A binder for the phage tail terminator-like protein from Pyramidobacter faces a problem of mixed chemistry. The site spans a helix, neighbouring strands and loops, where nonpolar side chains lie close to charged groups and backbone atoms that need partners when water is displaced. All structures and binding effects described here were computed, not measured.

Target sequence: MAIDYREELNALCQAFHARWGDETPVAWENVSYSPQSGVPWVRFSVRPAKSSQVTIGNPGNNVFRYPGIVDVQVFTPKHGGMTEAARLADKAIGIFHDLILDGFVFSEGYLTVPASSDDAWHQVNVTVEYRRSTVK

Starting design, a minibinder of 86 residues: SEEEEAEAIEQAYVEELLRLLSRVDAIIISATTYSEEQFREMYETLQEIKDILEEQAPKSKRIHNFIIYYRMLRDYVNELYRESQQ

Structure prediction before any mutation:
């Protein structure tokens, strides 16, 4: 069980990294990052949820489902307008919309704006729900 | 295919929305105070964005996501305008 969520995290991070490329700096989960003033950046994080068995059978014929959430927090300079935030968030949603990753199913991405924000940064959050199915 | 054509049309509207957002942003960034003509151009551009969203957002979740950016930009331009009247 413990190793399975590390596989999920690694697979999602690698898929995002490969497709995001040099678009912006990325703040990865559990890695120190200090943003440069005036430079857009994103924070990528994964929140696995409680797994469940969805079928009952002999060992090797049971389907397990591992739901979770991908968050891409988009930070753009405050007072720099809305275009860059809109473009970056649309790209992040598109990455998961088009993503083929073995055993994963992704929901349509959606946006939220936090009620409060940093004085230096405008923030928009992209949320993509996922589930991963495995056979054990 | 019809699906490929629909995706191309959707992409064209997203590009247009980004262009229109950029047009307002460019005015905002160009100065700290704004003429009545600049405010008029910003509001006319915001209206064009709104018209696209009203027509296309029900047809496309991707386009619907731009409503947040429209509202935030509109509110910011309103604040700039209010400050200009003081």

The binder's first helix lay against the target's helix around Thr83, while its third reached across to the strands bearing Leu111 and Val124. Below, residues numbered 79 or higher are the target's, and the rest are the binder's.

## Trial 1: Glu7Lys/Tyr34Gln

Glu7Lys/Tyr34Gln made the modelled interaction stronger and became the running best. Neither original residue had touched the target consistently. Lys7 formed a salt bridge with target Asp98, while Gln34, in a loop, stayed out of contact. The charge pairing was a plausible cause, although the changes were not tested separately.

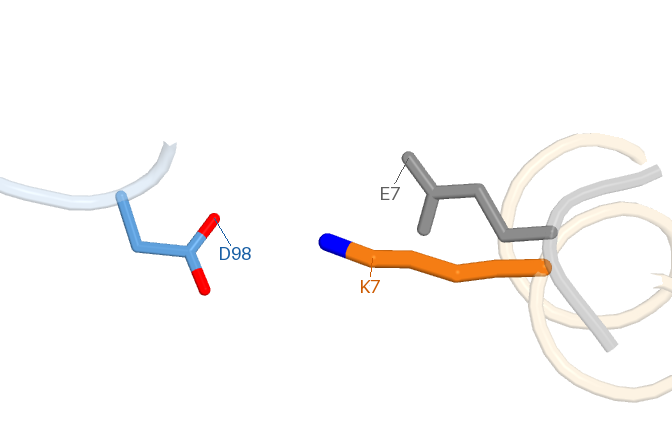
Glu7Lys beside Asp98, with the old side chain gray, the new one orange and target residues blue. Throughout, dashed lines are the polar contacts of just the one model drawn; the discussion ignores those that don't recur across predictions.

## Trial 2: Leu21Thr/Asn65Trp

With Leu21Thr/Asn65Trp, the design was expected to be a far weaker binder. Leu21 had grazed target Thr83 and Ala86, and Asn65 had rested against Leu111. The variant could not be placed reliably on the target. A bulky indole may have crowded the strand, but either change could have been responsible.

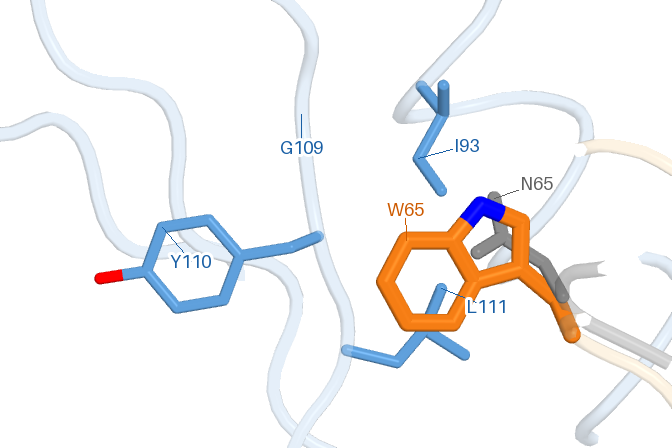
Asn65Trp with target Ile93, Gly109, Tyr110 and Leu111.

## Trial 3: Ser22Thr

Ser22Thr alone made the modelled interaction much weaker. Threonine kept serine's backbone hydrogen bond to target Thr83 and added a side-chain bond, while binder Phe66 lost contact with Asp90. These contacts did not explain so large a penalty, though a β-branched residue may have fitted this helical position poorly.

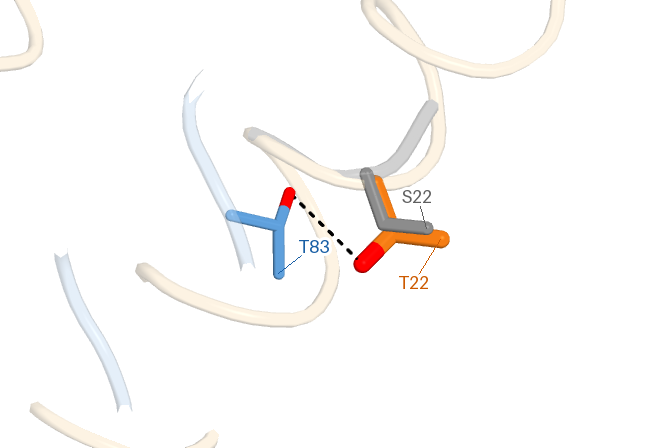
Ser22Thr beside target Thr83.

## Trial 4: Lys7Ser/Ile68Glu

Lys7Ser/Ile68Glu was expected to bind much more weakly than the running best. Ser7 gave up the salt bridge to target Asp98. Ile68 had lain against Val113, whereas Glu68 only skimmed Leu111 and Val113. Both losing a charge pair and bringing a carboxylate to a nonpolar patch probably carried a cost.

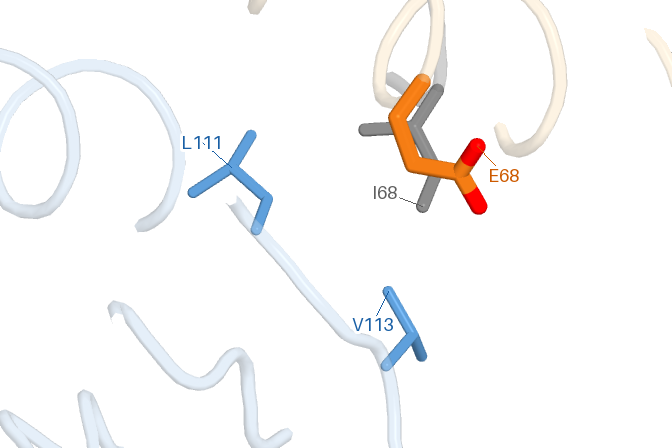
Ile68Glu with target Leu111 and Val113.

## Trial 5: Leu18Lys/Leu73Ala

The modelled interaction became far weaker with Leu18Lys/Leu73Ala, and no dependable binding arrangement emerged. Leu18 had covered target Ala86 and Arg87, and Leu73 had met Met82. Lysine could have been repelled by Arg87, while alanine may have left a gap beside the methionine.

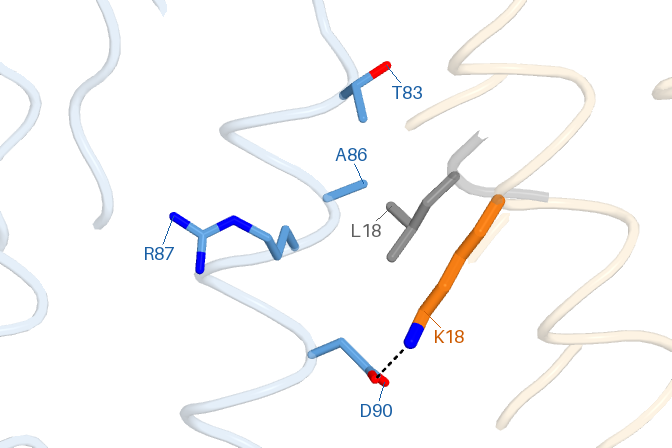
Leu18Lys with target Thr83, Ala86, Arg87 and Asp90.

## Trial 6: Ser22Arg/Ile68Met

Ser22Arg/Ile68Met left the modelled interaction essentially unchanged and was not kept. Arg22 retained the backbone bond to target Thr83 but brought positive charge near Arg87. Met68 extended the Val113 contact to Leu111 and Val124, so repulsion and added packing may have cancelled. Arginine's accommodation suggested that size alone had not been threonine's problem.

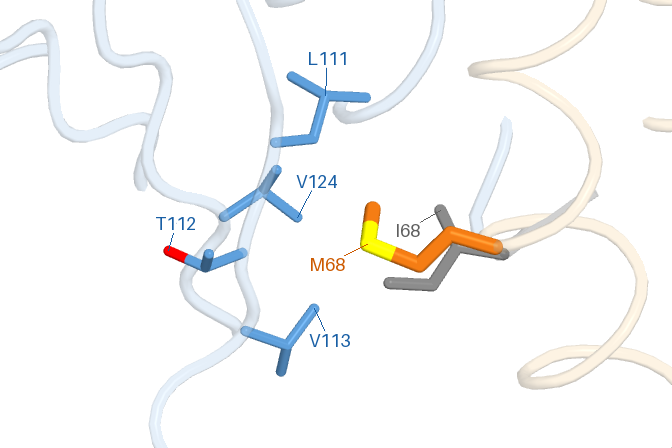
Ile68Met with target Leu111, Thr112, Val113 and Val124.

## Trial 7: Phe66Trp/Tyr69Ala

Phe66Trp/Tyr69Ala gave a design expected to be a weaker binder. Trp66 spread beyond phenylalanine's contact with target Asp90 to Ala86 and Arg87. However, Tyr69 had spanned Ala85, Ala86, Leu111 and Val124, and alanine scarcely reached Ala86. The Lys7 salt bridge also disappeared. Extra bulk at 66 apparently could not replace the packing lost at 69.

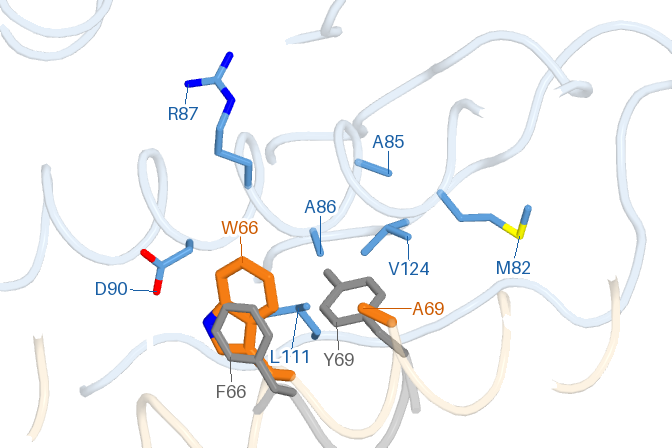
Tyr69Ala and Phe66Trp with target Ala85, Ala86, Arg87, Asp90, Leu111 and Val124.

## Trial 8: Lys7Met/Arg62Tyr

Lys7Met/Arg62Tyr made the modelled interaction much weaker, leaving the binder's position uncertain. Lys7 had paired with target Asp98 and Arg62 with Asp90. Neutral replacements could sustain neither salt bridge, which probably removed much of the attraction to these acidic groups.

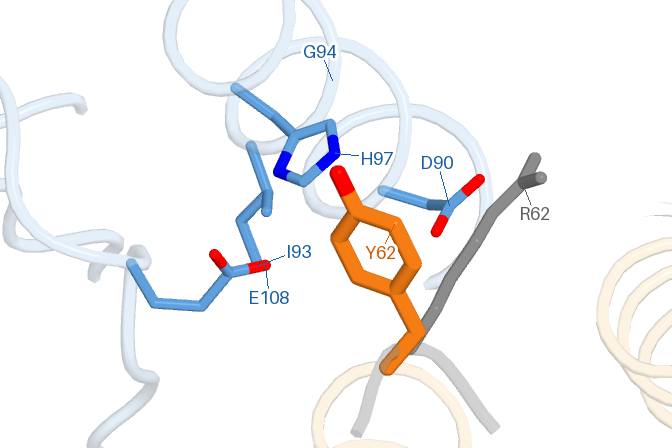
Arg62Tyr with target Asp90, Ile93, His97 and Glu108.

## Trial 9: Tyr69Arg/Met72Leu

A far weaker binder was expected from Tyr69Arg/Met72Leu, for which no trustworthy complex was obtained. Tyr69 had occupied a largely nonpolar patch, and Met72 had touched target Met82, Val113 and His122. Burying arginine's charge was a likely penalty, though leucine's shorter, branched shape could also have contributed.

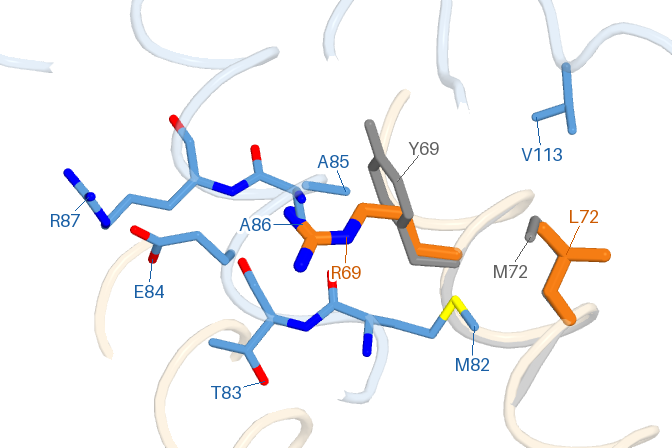
Met72Leu and Tyr69Arg, laid onto the earlier design's pose, with target Met82, Ala85, Ala86 and Val113.

## Trial 10: Arg62Tyr/Met72Ile

Under Arg62Tyr/Met72Ile, the modelled interaction again became much weaker. Tyr62 hydrogen-bonded to target Asp90 and touched Ile93, but the salt bridge was gone. Ile72 kept Met82 while losing Val113 and His122. The new hydrogen bonds seemingly did not make up for the missing charge, the shorter reach, or both.

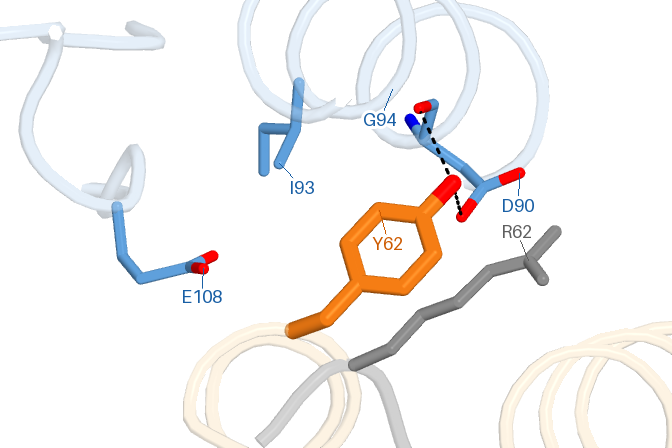
Arg62Tyr with target Asp90, Ile93, Gly94 and Glu108.

## Trial 11: Met72Phe

Met72Phe was expected to be a stronger binder and became the running best. The ring kept contact with target Met82 and His122, though not with Val113 in this model. Binder Ile68 gained Leu111 and Tyr69 gained Met82, while Phe66 lost Asp90. A broad, rigid ring may have fitted well between the methionine and histidine and helped settle its neighbours.

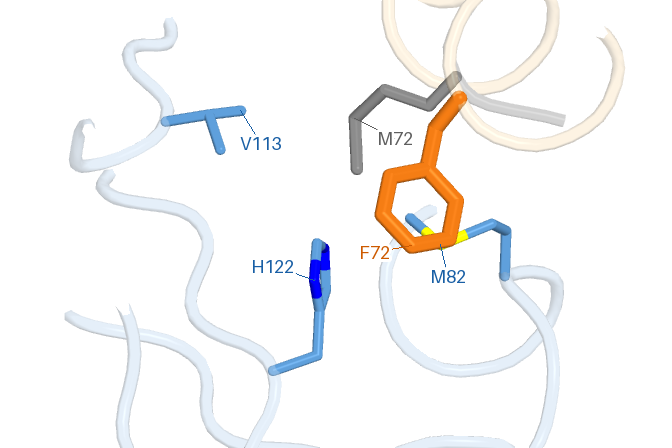
Met72Phe with target Met82, Val113 and His122.

## Trial 12: Phe66Val/Phe72Val

Phe66Val/Phe72Val left the modelled interaction far weaker, with no well-defined complex. Phe66 had covered target Ala86, and Phe72 had met Met82 and His122. Valine preserved nonpolar character but was probably too short at one or both positions.

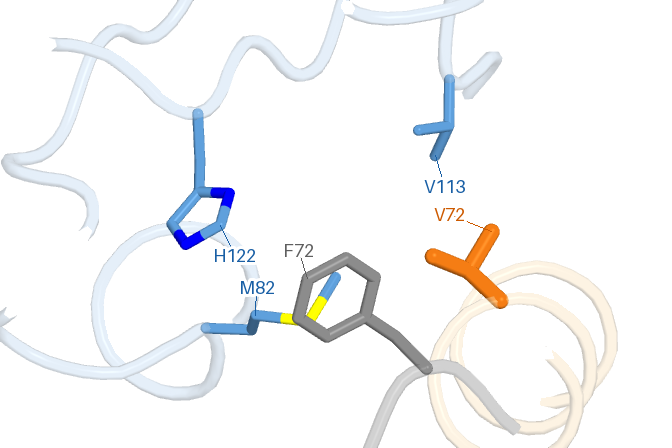
Phe72Val with target Met82, Val113 and His122.

## Trial 13: Lys50Arg/Tyr69Ile

The modelled interaction grew stronger with Lys50Arg/Tyr69Ile, which became the running best. Position 50, on the second helix, made no lasting target contact with either residue. Ile69 kept target Met82, Ala86 and Leu111 and exchanged Ala85 for Val124. Hydrogen bonds also appeared from binder Leu21's backbone to Thr83 and from Asn65 to the Gly109 backbone. Compact isoleucine may have let the helices seat better, although its effect was not isolated.

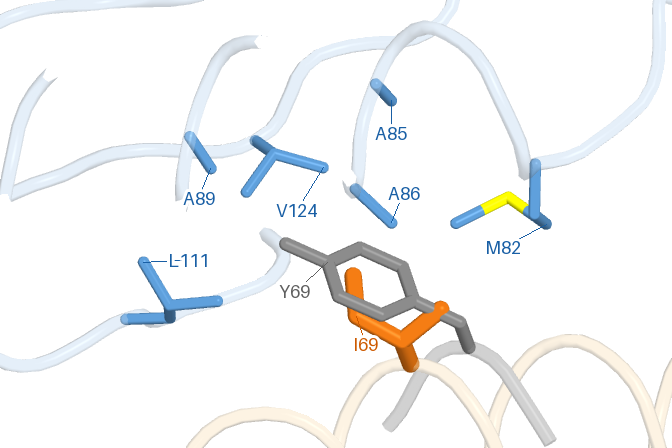
Tyr69Ile with target Met82, Ala85, Ala86, Leu111 and Val124.

## Trial 14: Asn65Phe

Asn65Phe was expected to be a weaker binder. The ring touched target Ile93, Gly109, Tyr110 and Leu111, but the hydrogen bond to Gly109 was lost, as was binder Ile69's contact with Leu111. As tryptophan had hinted in trial 2, this position seemed to suit a small polar group better than an aromatic one.

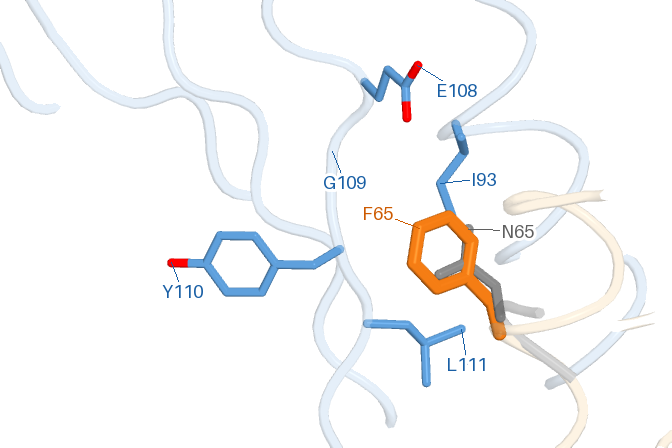
Asn65Phe with target Ile93, Gly109, Tyr110 and Leu111.

## Trial 15: Ile29Glu

Ile29Glu made no appreciable difference to the modelled interaction and was set aside. Isoleucine had rested on target Gly80, whereas glutamate only brushed His79 and Gly80. Binder Ile28 picked up His79, and Asp25 shifted its contacts along the same loop, perhaps compensating.

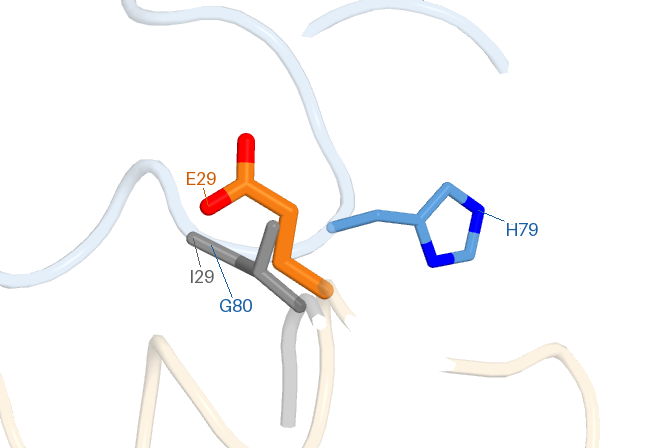
Ile29Glu beside target His79 and Gly80.

## Trial 16: Phe72Met/Asn78Asp

Phe72Met/Asn78Asp was expected to bind about as well as the running best, which was retained. In that design Phe72 touched target Met82, Val113 and His122; methionine reached all of these and Val124. Position 78 stayed clear of the target. Phenylalanine's earlier advantage may therefore have depended on its neighbours, or been masked by the second change.

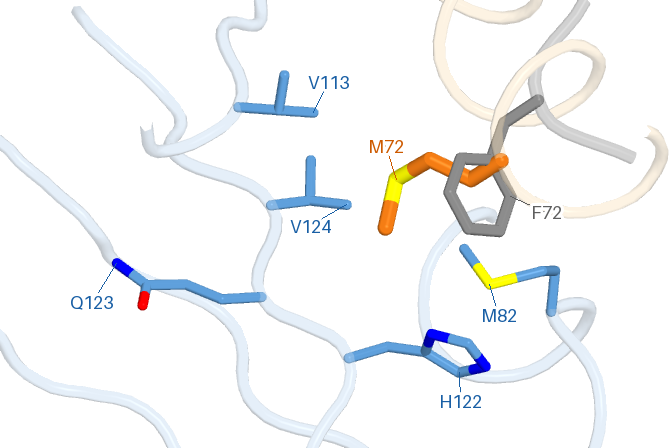
Phe72Met with target Met82, Val113, His122 and Val124.

## Trial 17: Ile29Glu/Glu54Arg

With Ile29Glu/Glu54Arg, the modelled interaction stayed about the same, and neither change was adopted. Glu29 again traded isoleucine's contact with target Gly80 for a glancing approach to the loop. Position 54 had no persistent target partner before or after, consistent with its charge reversal mattering little.

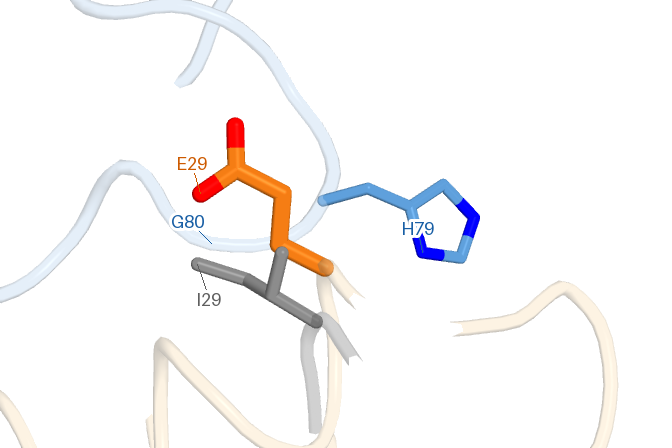
Ile29Glu with the target's His79 and Gly80.

## The resulting design

The best design came from trial 13 and carried Glu7Lys/Tyr34Gln/Lys50Arg/Tyr69Ile/Met72Phe. It was expected to be a far stronger binder than the starting design, and its interface was predicted with confidence.

Final sequence: SEEEEAKAIEQAYVEELLRLLSRVDAIIISATTQSEEQFREMYETLQEIRDILEEQAPKSKRIHNFIIIYRFLRDYVNELYRESQQ

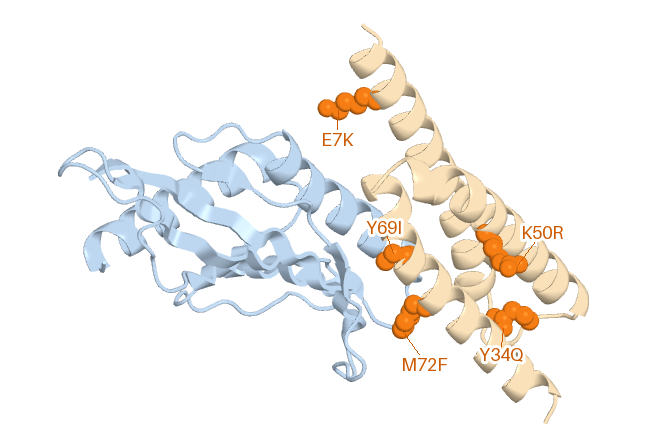
The whole final complex, with the target pale blue, the binder pale orange and side chains that differ from the start as orange spheres.

## What this target wants

The predictions favor a nonpolar face on the binder's third helix, fitted to target Met82, Ala86, Leu111, Val113, His122 and Val124. The preferred residues were isoleucine at 69 and phenylalanine or methionine at 72, supported by Phe66, Ile68 and Leu73, with Leu18 from the first helix. Variants that made these residues much smaller or charged fared worse, although all involved paired changes.

Around this face, the models favor Arg62 opposite target Asp90, Asn65 bonded to the Gly109 backbone, and serine rather than threonine at 22. Asp25, never varied, hydrogen-bonded to Thr83 and the Met82 backbone. Lysine at 7 may help, although its bridge to Asp98 did not persist in the final model, and position 29 tolerated a charge.

The substitutions the predictions warn against are aromatic rings at 62 or 65, short branched residues at 72, and charges within the nonpolar patch. Added contacts did not guarantee a stronger modelled interaction, particularly when they replaced a well-placed salt bridge or hydrogen bond.